# Shaping a nanobody against a PINc protein

The target was the nucleotide binding protein PINc from Methanolacinia petrolearia, or possibly one domain of it. Its binding site was a mostly helical surface where hydrophobic and charged side chains lay close together.

Target sequence: MKRKIVTDSTFFFTDLPLDGDLIVPSAVFEELKDLNSKMRFEKYRESGLIVTGPDRKSVEEVKKAATKSGDISVLSATDIDVAALAYETGAAVATDDFALSNTAQHMGIEVIPLQQRAAKKKKWRYRCTGCGRYYSEPGICEVCGLEIKRKVK

Starting design, a 120-residue nanobody: QVQLVETGGGLVQAGGSLRLSCAASGNIFSIYIMGWFRQAPGKQRELVAAINRGGSTNYADSVKGRFTISRDNTKGSVYLQMNSLKPEDTAVYYCAALVRLRGIESVMYWGRGTQVTVSS

The predicted pose of the binder on its target:
């Protein structure tokens, strides 16, 4: 039995699969900058990846939830679309973005981490100070450009 | 429509080298990204390297520093130079071309694949 999963752009940075029927908003496609991610995206499209846009009502529900959770100012328009698609389709969200995860959880949407699966028990010790994505090394976040610092328990 | 033909696969010992070639024919002006994927038995097809018309390249982390993708725009060919081969590089290697059709539609064309086997 396959569940629906909406994912963000970082899924396409590796070839590690998700077990489910994949959906992304078209804004995720627009975020893919490198050649490898573009080719991976098209491979998944051939295998059934659905590219679509969320309803306006679903986007509004996400914005309400993000306002209540305190994440509205840090969510991108793409993140809002990801959550909105998951809300209206009953799908889970696959992401490592903290603000998106938190917003989705406030809406009762199941969240599946991406990089923990990629690491195969590898412990991610660093986190982007802007978007909250996990990394194995310090540096500059490849998505948002802010500093990646050691995670503090 | 685009046709892709791979050549250059074979058996090689670990540490050795192979050069894969892919010839594209048909509507090659519509191709904007070419690349190589590989698939080992029981695993998903994974991207190895990609190149655009301008010569910009990307590589999978597992092959960086060992593999080089290149393109001959005059022949419509793409190549994969594979050095320092390891047994884990054993797979069927597929040439792929990403083509923009009418409007915003795109389609990926695949070659039939060429076997690369790296013995220890």
């Amino acid at each position: 039995m396959k569940r629906k999963i909406v994912t963000d752009s970082t899924f396409f940075f590796t070839d590690l699969p998700l077990d489910g029927d994949l959906i992304v908003p078209s804004a995720v496609f627009e975020e893919l900058k490198d050649l490898n991610s573009k080719m991976r995206f098209e491979k998944y499209r051939e295998s059934g990846l659905i590219v679509t846009g969320p309803d306006r009502k679903s986007v509004e529900e996400v914005k309400k939830a993000a306002t209540k959770s305190g994440d509205i100012s840090v969510l991108s328009a793409t993140d809002i679309d990801v959550a909105a698609l998951a809300y209206e389709t009953g799908a889970a969200v696959a992401t490592d973005d903290f603000a998106l995860s938190n917003t989705a959880q406030h809406m009762g949407i199941e969240v599946i981490p991406l990089q923990q699966r990629a690491a195969k028990k590898k412990k991610w010790r660093y986190r982007c100070t802007g978007c909250g994505r996990y990394y194995s090394e310090p540096g500059i976040c490849e998505v948002c450009g802010l500093e990646i610092k050691r995670k503090v328990k | 429509q685009v046709q892709l033909v791979e050549t250059g696969g074979g058996l090689v010992q670990a540490g050795g080298s192979l050069r894969l070639s892919c010839a594209a024919s048909g509507n090659i002006f519509s191709i904007y990204i070419m690349g190589w994927f590989r698939q080992a038995p029981g695993k998903q097809r994974e991207l190895v390297a990609a190149i655009n018309r301008g010569g910009s390249t990307n590589y999978a982390d597992s092959v960086k520093g060992r593999f080089t993708i290149s393109r001959d725009n005059t022949k419509g060919s793409v190549y994969l130079q594979m050095n320092s081969l390891k047994p884990e590089d054993t797979a069927v290697y597929y040439c792929a071309a990403l083509v923009r059709l009418r409007g915003i539609e795109s389609v990926m064309y695949w070659g039939r694949g060429t076997q690369v086997t790296v013995s220890s």

Numbering runs sequentially along each chain, not by an antibody scheme. All structures and binding outcomes here were predicted, and none was measured.

The nanobody's CDR1 and CDR2 loops met the target's L35, while CDR3 lay against M39, E42 and K43. Its framework added hydrogen bonds to the target's D15, K43 and E46. Each variant was made from the baseline, meaning the best design up to that point, and compared with it.

## The CDR2 side of the interface

Carrying N to H at position 52, the binder was predicted to bind far worse than the baseline. Its N52 had rested against the target's L35. A bulkier ring may have fitted poorly there, but the variant could not be placed reliably on the target, so its contacts were unknown.

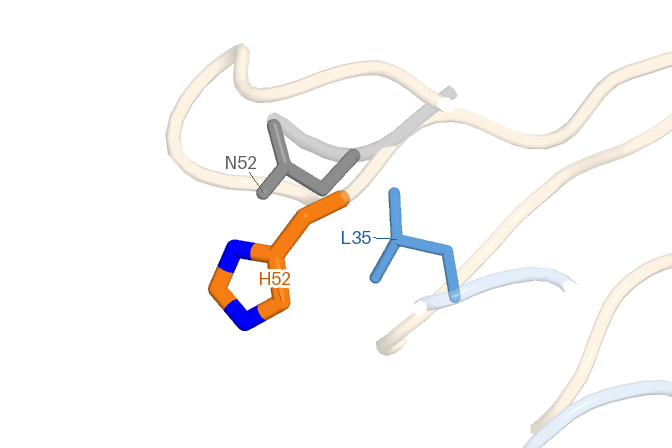
N to H at position 52 beside the target's L35, with the old side chain gray, the new one orange and target residues blue. These views use one predicted model apiece and draw its polar contacts as dashes; the discussion ignores those that don't recur across predictions.

With A to M at position 50, the modelled complex was far less stable. The binder's alanine had also touched L35, and no dependable pose emerged with methionine. Although both are hydrophobic, the longer side chain probably exceeded the available space.

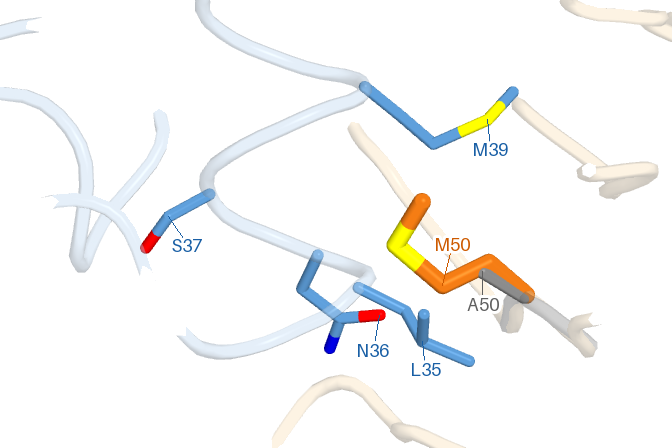
A to M at position 50, overlaid on the baseline pose near the target's L35, N36 and M39.

The mutant combining N to D at position 58 with M to P at position 108 was expected to bind less avidly. The binder's N58 had hydrogen-bonded to the target's L35 backbone and touched N36, while M108 had covered M39, E42 and K43. Proline shortens that cover and constrains the backbone, but the new pose was uncertain and neither mutation could be singled out.

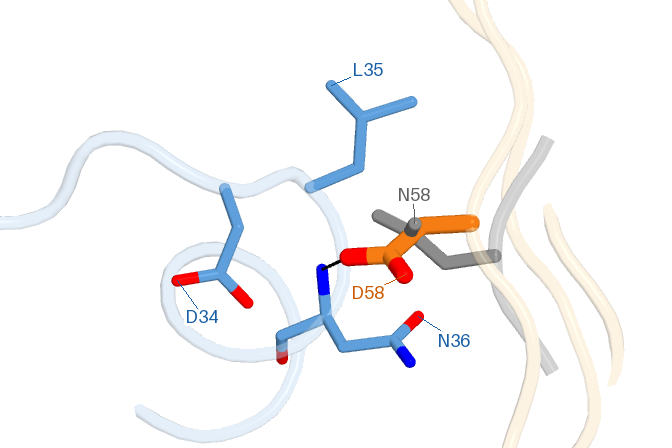
N to D at position 58 beside the target's D34, L35 and N36.

## The surface around the target's M39

Given G to S at position 35 and S to R at position 106, the binder fell far below the baseline in predicted binding. Its G35 had grazed the target's M39, and S106 had brushed E42 and R45. Replacing glycine can crowd a tight spot, but without a trustworthy pose the cause remained open.

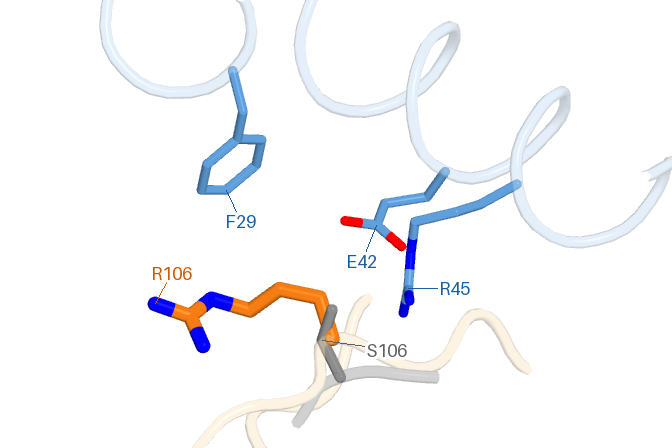
S to R at position 106, overlaid on the baseline pose near the target's F29, E42 and R45.

Once the binder acquired Y to H at position 59 and A to Y at position 96, the complex was computed to be much less stable. The original residues had only skimmed the target's N36 and M39, respectively. A large ring replacing alanine might have crowded M39, though the pose was unresolved and either mutation could have contributed.

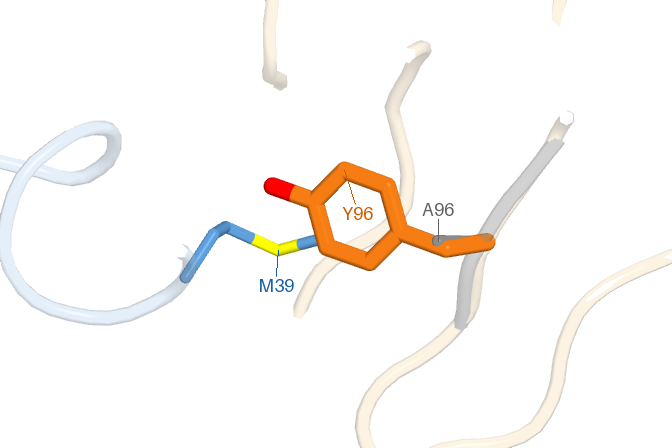
A to Y at position 96, overlaid on the baseline pose near the target's M39.

The mutant with I to E at position 33 was expected to bind far less avidly. The binder's isoleucine had nestled against the target's L35, K38 and M39, and glutamate yielded no reliable arrangement. Despite the nearby lysine, this patch apparently needed hydrophobic contact more than a complementary charge.

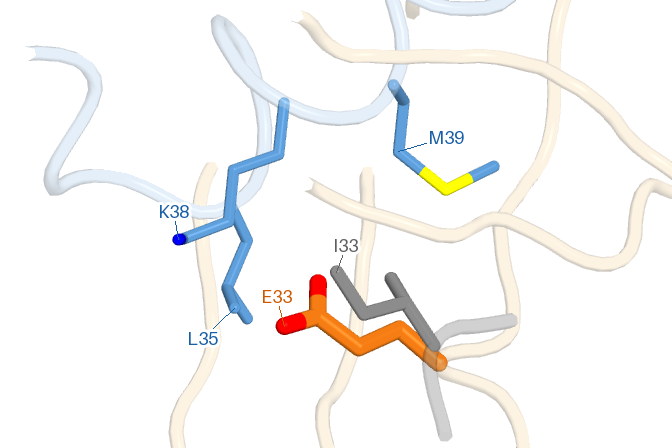
I to E at position 33, overlaid on the baseline pose near the target's L35, K38 and M39.

Carrying I to L at position 33, the binder was predicted to bind worse. Leucine kept the contacts with the target's L35 and M39 but lost K38. Since these isomers differ only in branching, shape seemed to matter as well as hydrophobicity.

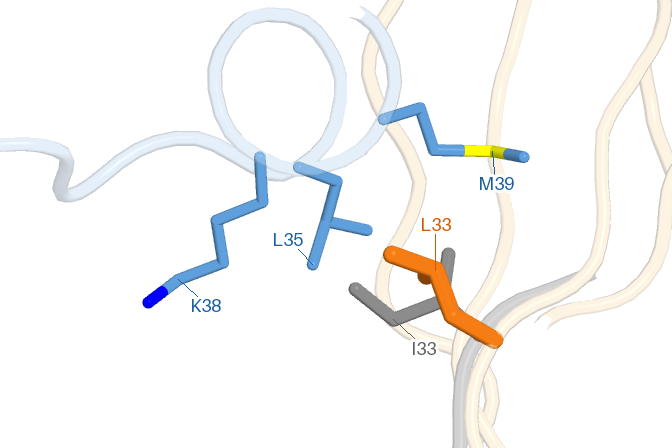
I to L at position 33 beside the target's L35, K38 and M39.

## The loops facing the target's L35 and E42

With A to G at position 50 and L to S at position 98, the modelled complex was far less stable. The mutations trimmed nonpolar groups that had touched the target's L35 and E42, respectively. Lost packing was a plausible cause, although no firm pose emerged and the two effects were inseparable.

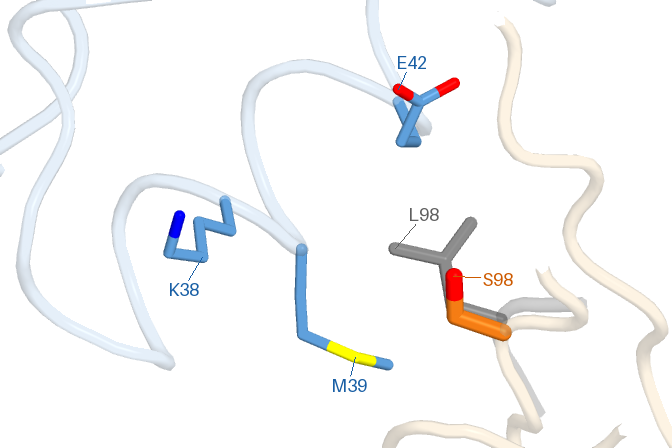
L to S at position 98, overlaid on the baseline pose near the target's K38, M39 and E42.

The mutant pairing I to S at position 51 with N to T at position 58 was expected to bind much less avidly. The binder's I51 had scarcely reached the target's L35, whereas N58 had hydrogen-bonded to its backbone. Threonine may have been too short for that bond, or serine may have loosened CDR2; the uncertain pose could not distinguish these explanations.

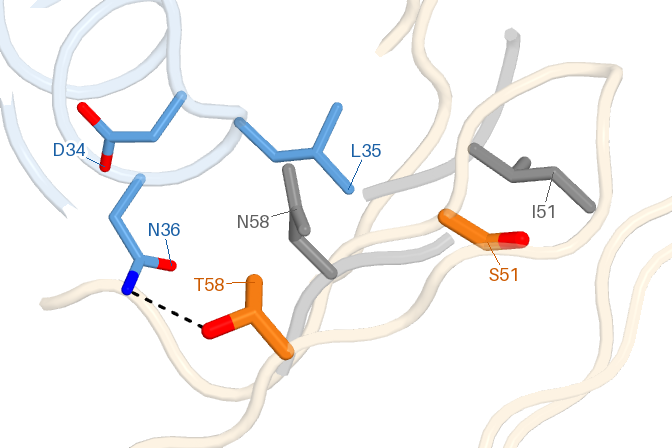
N to T at position 58 and I to S at position 51 near the target's D34, L35 and N36.

Bearing I to L at position 51 and L to I at position 98, the binder was predicted to bind about as well as the baseline, which was retained. Position 51 still grazed the target's L35, and I98 touched M39 as well as E42. Elsewhere, the binder's N58 lost its hydrogen bond to the L35 backbone, perhaps offsetting the added packing.

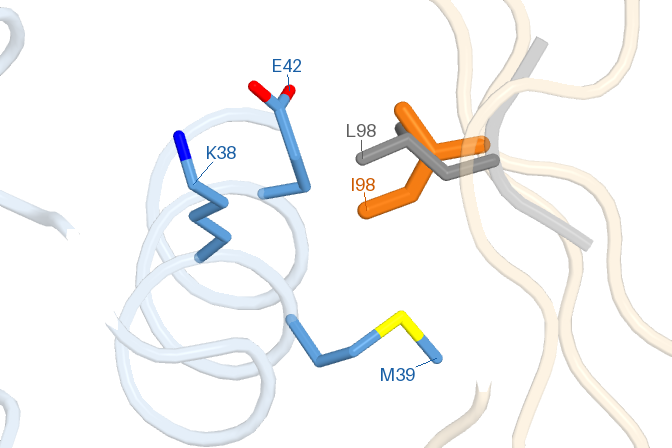
L to I at position 98 beside the target's K38, M39 and E42.

After L to R at position 98, the complex was computed to be far less stable. The binder's leucine had leaned on the target's E42, so a salt bridge might have seemed possible, but arginine gave no credible pose. With the target's K38 and K43 nearby, a compact nonpolar side chain probably suited this spot better.

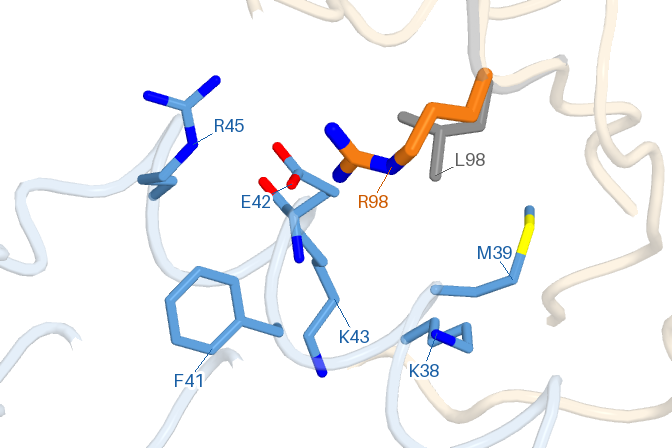
L to R at position 98, overlaid on the baseline pose near the target's K38, M39, E42 and K43.

The next mutant combined I to D at position 33, G to D at position 54, S to E at position 106 and M to N at position 108, and was expected to bind far less avidly. Polar groups replaced the binder's I33 and M108, which had both touched the target's M39, and an acid arrived near E42. Position 54 had made no lasting contact. Lost packing and charge repulsion were both plausible, but the pose was unreliable and no mutation was isolated.

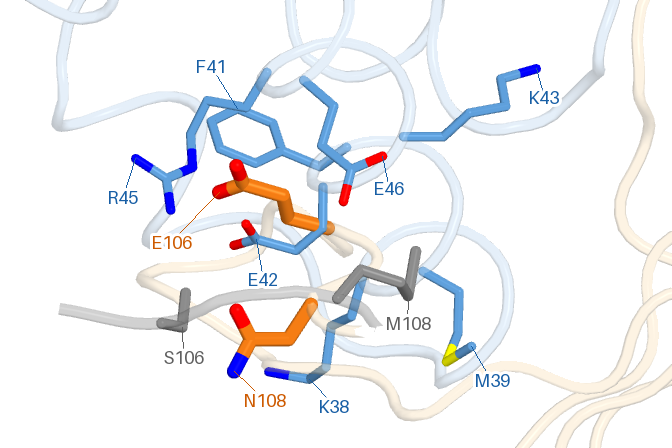
M to N at position 108 and S to E at position 106, overlaid on the baseline pose near the target's M39, E42 and R45.

## The flanks at the target's N36 and R45

Carrying Y to I at position 59 and S to A at position 106, the binder was predicted to bind better and became the baseline. Like the tyrosine, its I59 only brushed the target's N36. Alanine settled against E42, which serine had merely grazed. That closer fit may have helped, though the gain belonged to the pair.

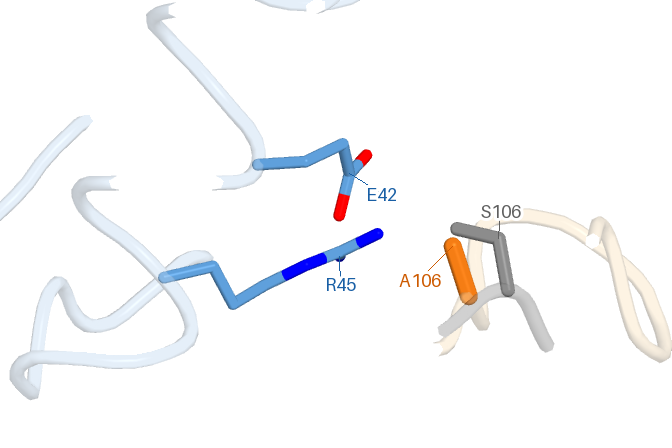
S to A at position 106 beside the target's E42 and R45.

With N to D at position 58, the modelled complex was more stable, and this mutation was also carried forward. Aspartate preserved the hydrogen bonds that asparagine had been making to the target's L35 and N36 backbone and added another to N36. A carboxylate is a strong hydrogen-bond acceptor, which apparently outweighed repulsion from the target's nearby D34. This cast suspicion on proline in the earlier pairing, although the baseline had since changed.

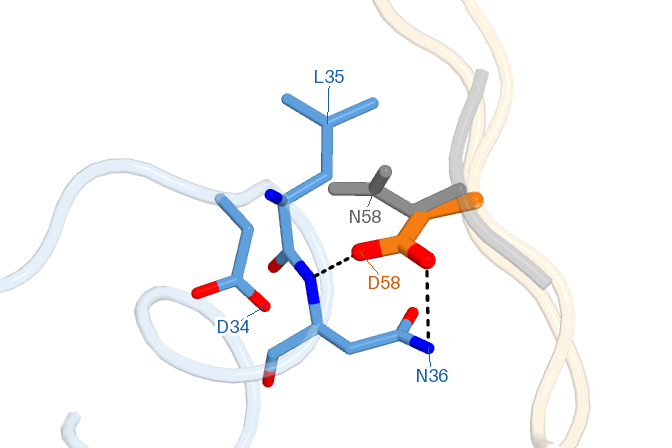
N to D at position 58 beside the target's D34, L35 and N36.

The mutant with D to H at position 58 and L to I at position 98 was expected to bind far less avidly. Histidine kept only a contact with the target's N36 and lost aspartate's hydrogen bonds, while position 98 still touched M39 and E42. The binder's Q44 also lost a hydrogen bond to the target's D15 backbone, and A106 left E42. Histidine was the likelier cause, since I98 had appeared in a roughly neutral variant.

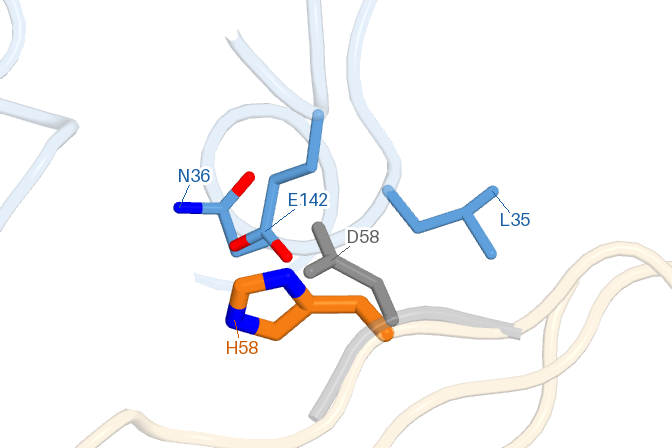
D to H at position 58, with the baseline overlaid on the variant's pose near the target's L35, N36 and E142.

Given Y to E at position 32, S to E at position 56, A to R at position 106 and M to F at position 108, the binder was predicted to bind better and became the baseline. Position 32 lost its faint contact with the target's K38, and position 56 still skimmed L35. The binder's R106 formed a salt bridge with the target's E42, touched F29 and hydrogen-bonded to the R45 backbone despite their like charges. The binder's I104 gave up those same F29 and R45 contacts. Phenylalanine at 108 kept M39 and E42 and also reached the target's E46.

The salt bridge and broader packing plausibly helped, but no mutation earned the credit alone. Arginine at 106 had fared badly alongside serine at 35, so its context evidently mattered.

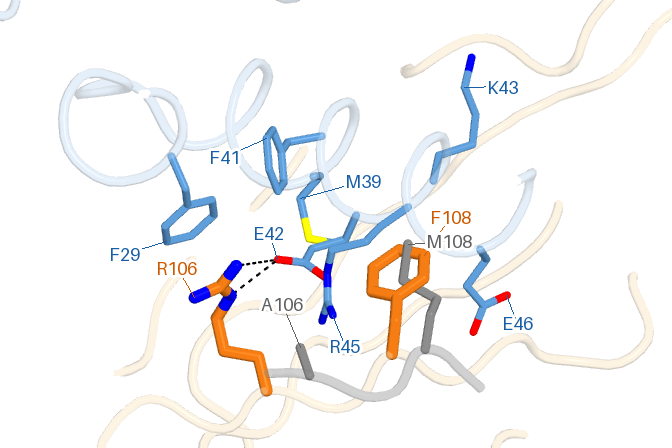
M to F at position 108 and A to R at position 106 beside the target's F29, M39, E42, R45 and E46.

## The complete interface

This last variant was the best overall, with a confidently modelled interface and far better predicted binding than the starting design. It carried the new residues E32, E56, D58, I59, R106 and F108.

Final design: QVQLVETGGGLVQAGGSLRLSCAASGNIFSIEIMGWFRQAPGKQRELVAAINRGGETDIADSVKGRFTISRDNTKGSVYLQMNSLKPEDTAVYYCAALVRLRGIERVFYWGRGTQVTVSS

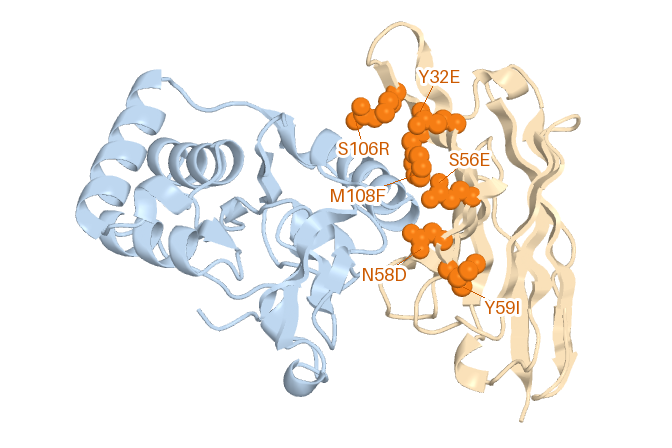
The final complex, with the target pale blue, the binder pale orange and side chains that differ from the start as orange spheres.

Around the target's L35 and M39, the predictions favored a close, largely nonpolar fit: isoleucine at binder position 33, alanine at 50, asparagine at 52 and leucine or perhaps isoleucine at 98. They favored aspartate at 58 for hydrogen bonding to L35 and N36. Near the target's E42, the best combination placed a salt-bridging arginine at 106 and a broad hydrophobic ring at 108. The binder's framework residues F37, R45, L47 and W110 supported the interface but were never varied.

The predictions disfavored extra bulk at 50 or 52, an acid or altered branching at 33, arginine at 98 and, less certainly, histidine or threonine at 58. A neighboring charge was a poor guide by itself: the charged residues that made favorable contacts also formed specific hydrogen bonds and left the hydrophobic center intact.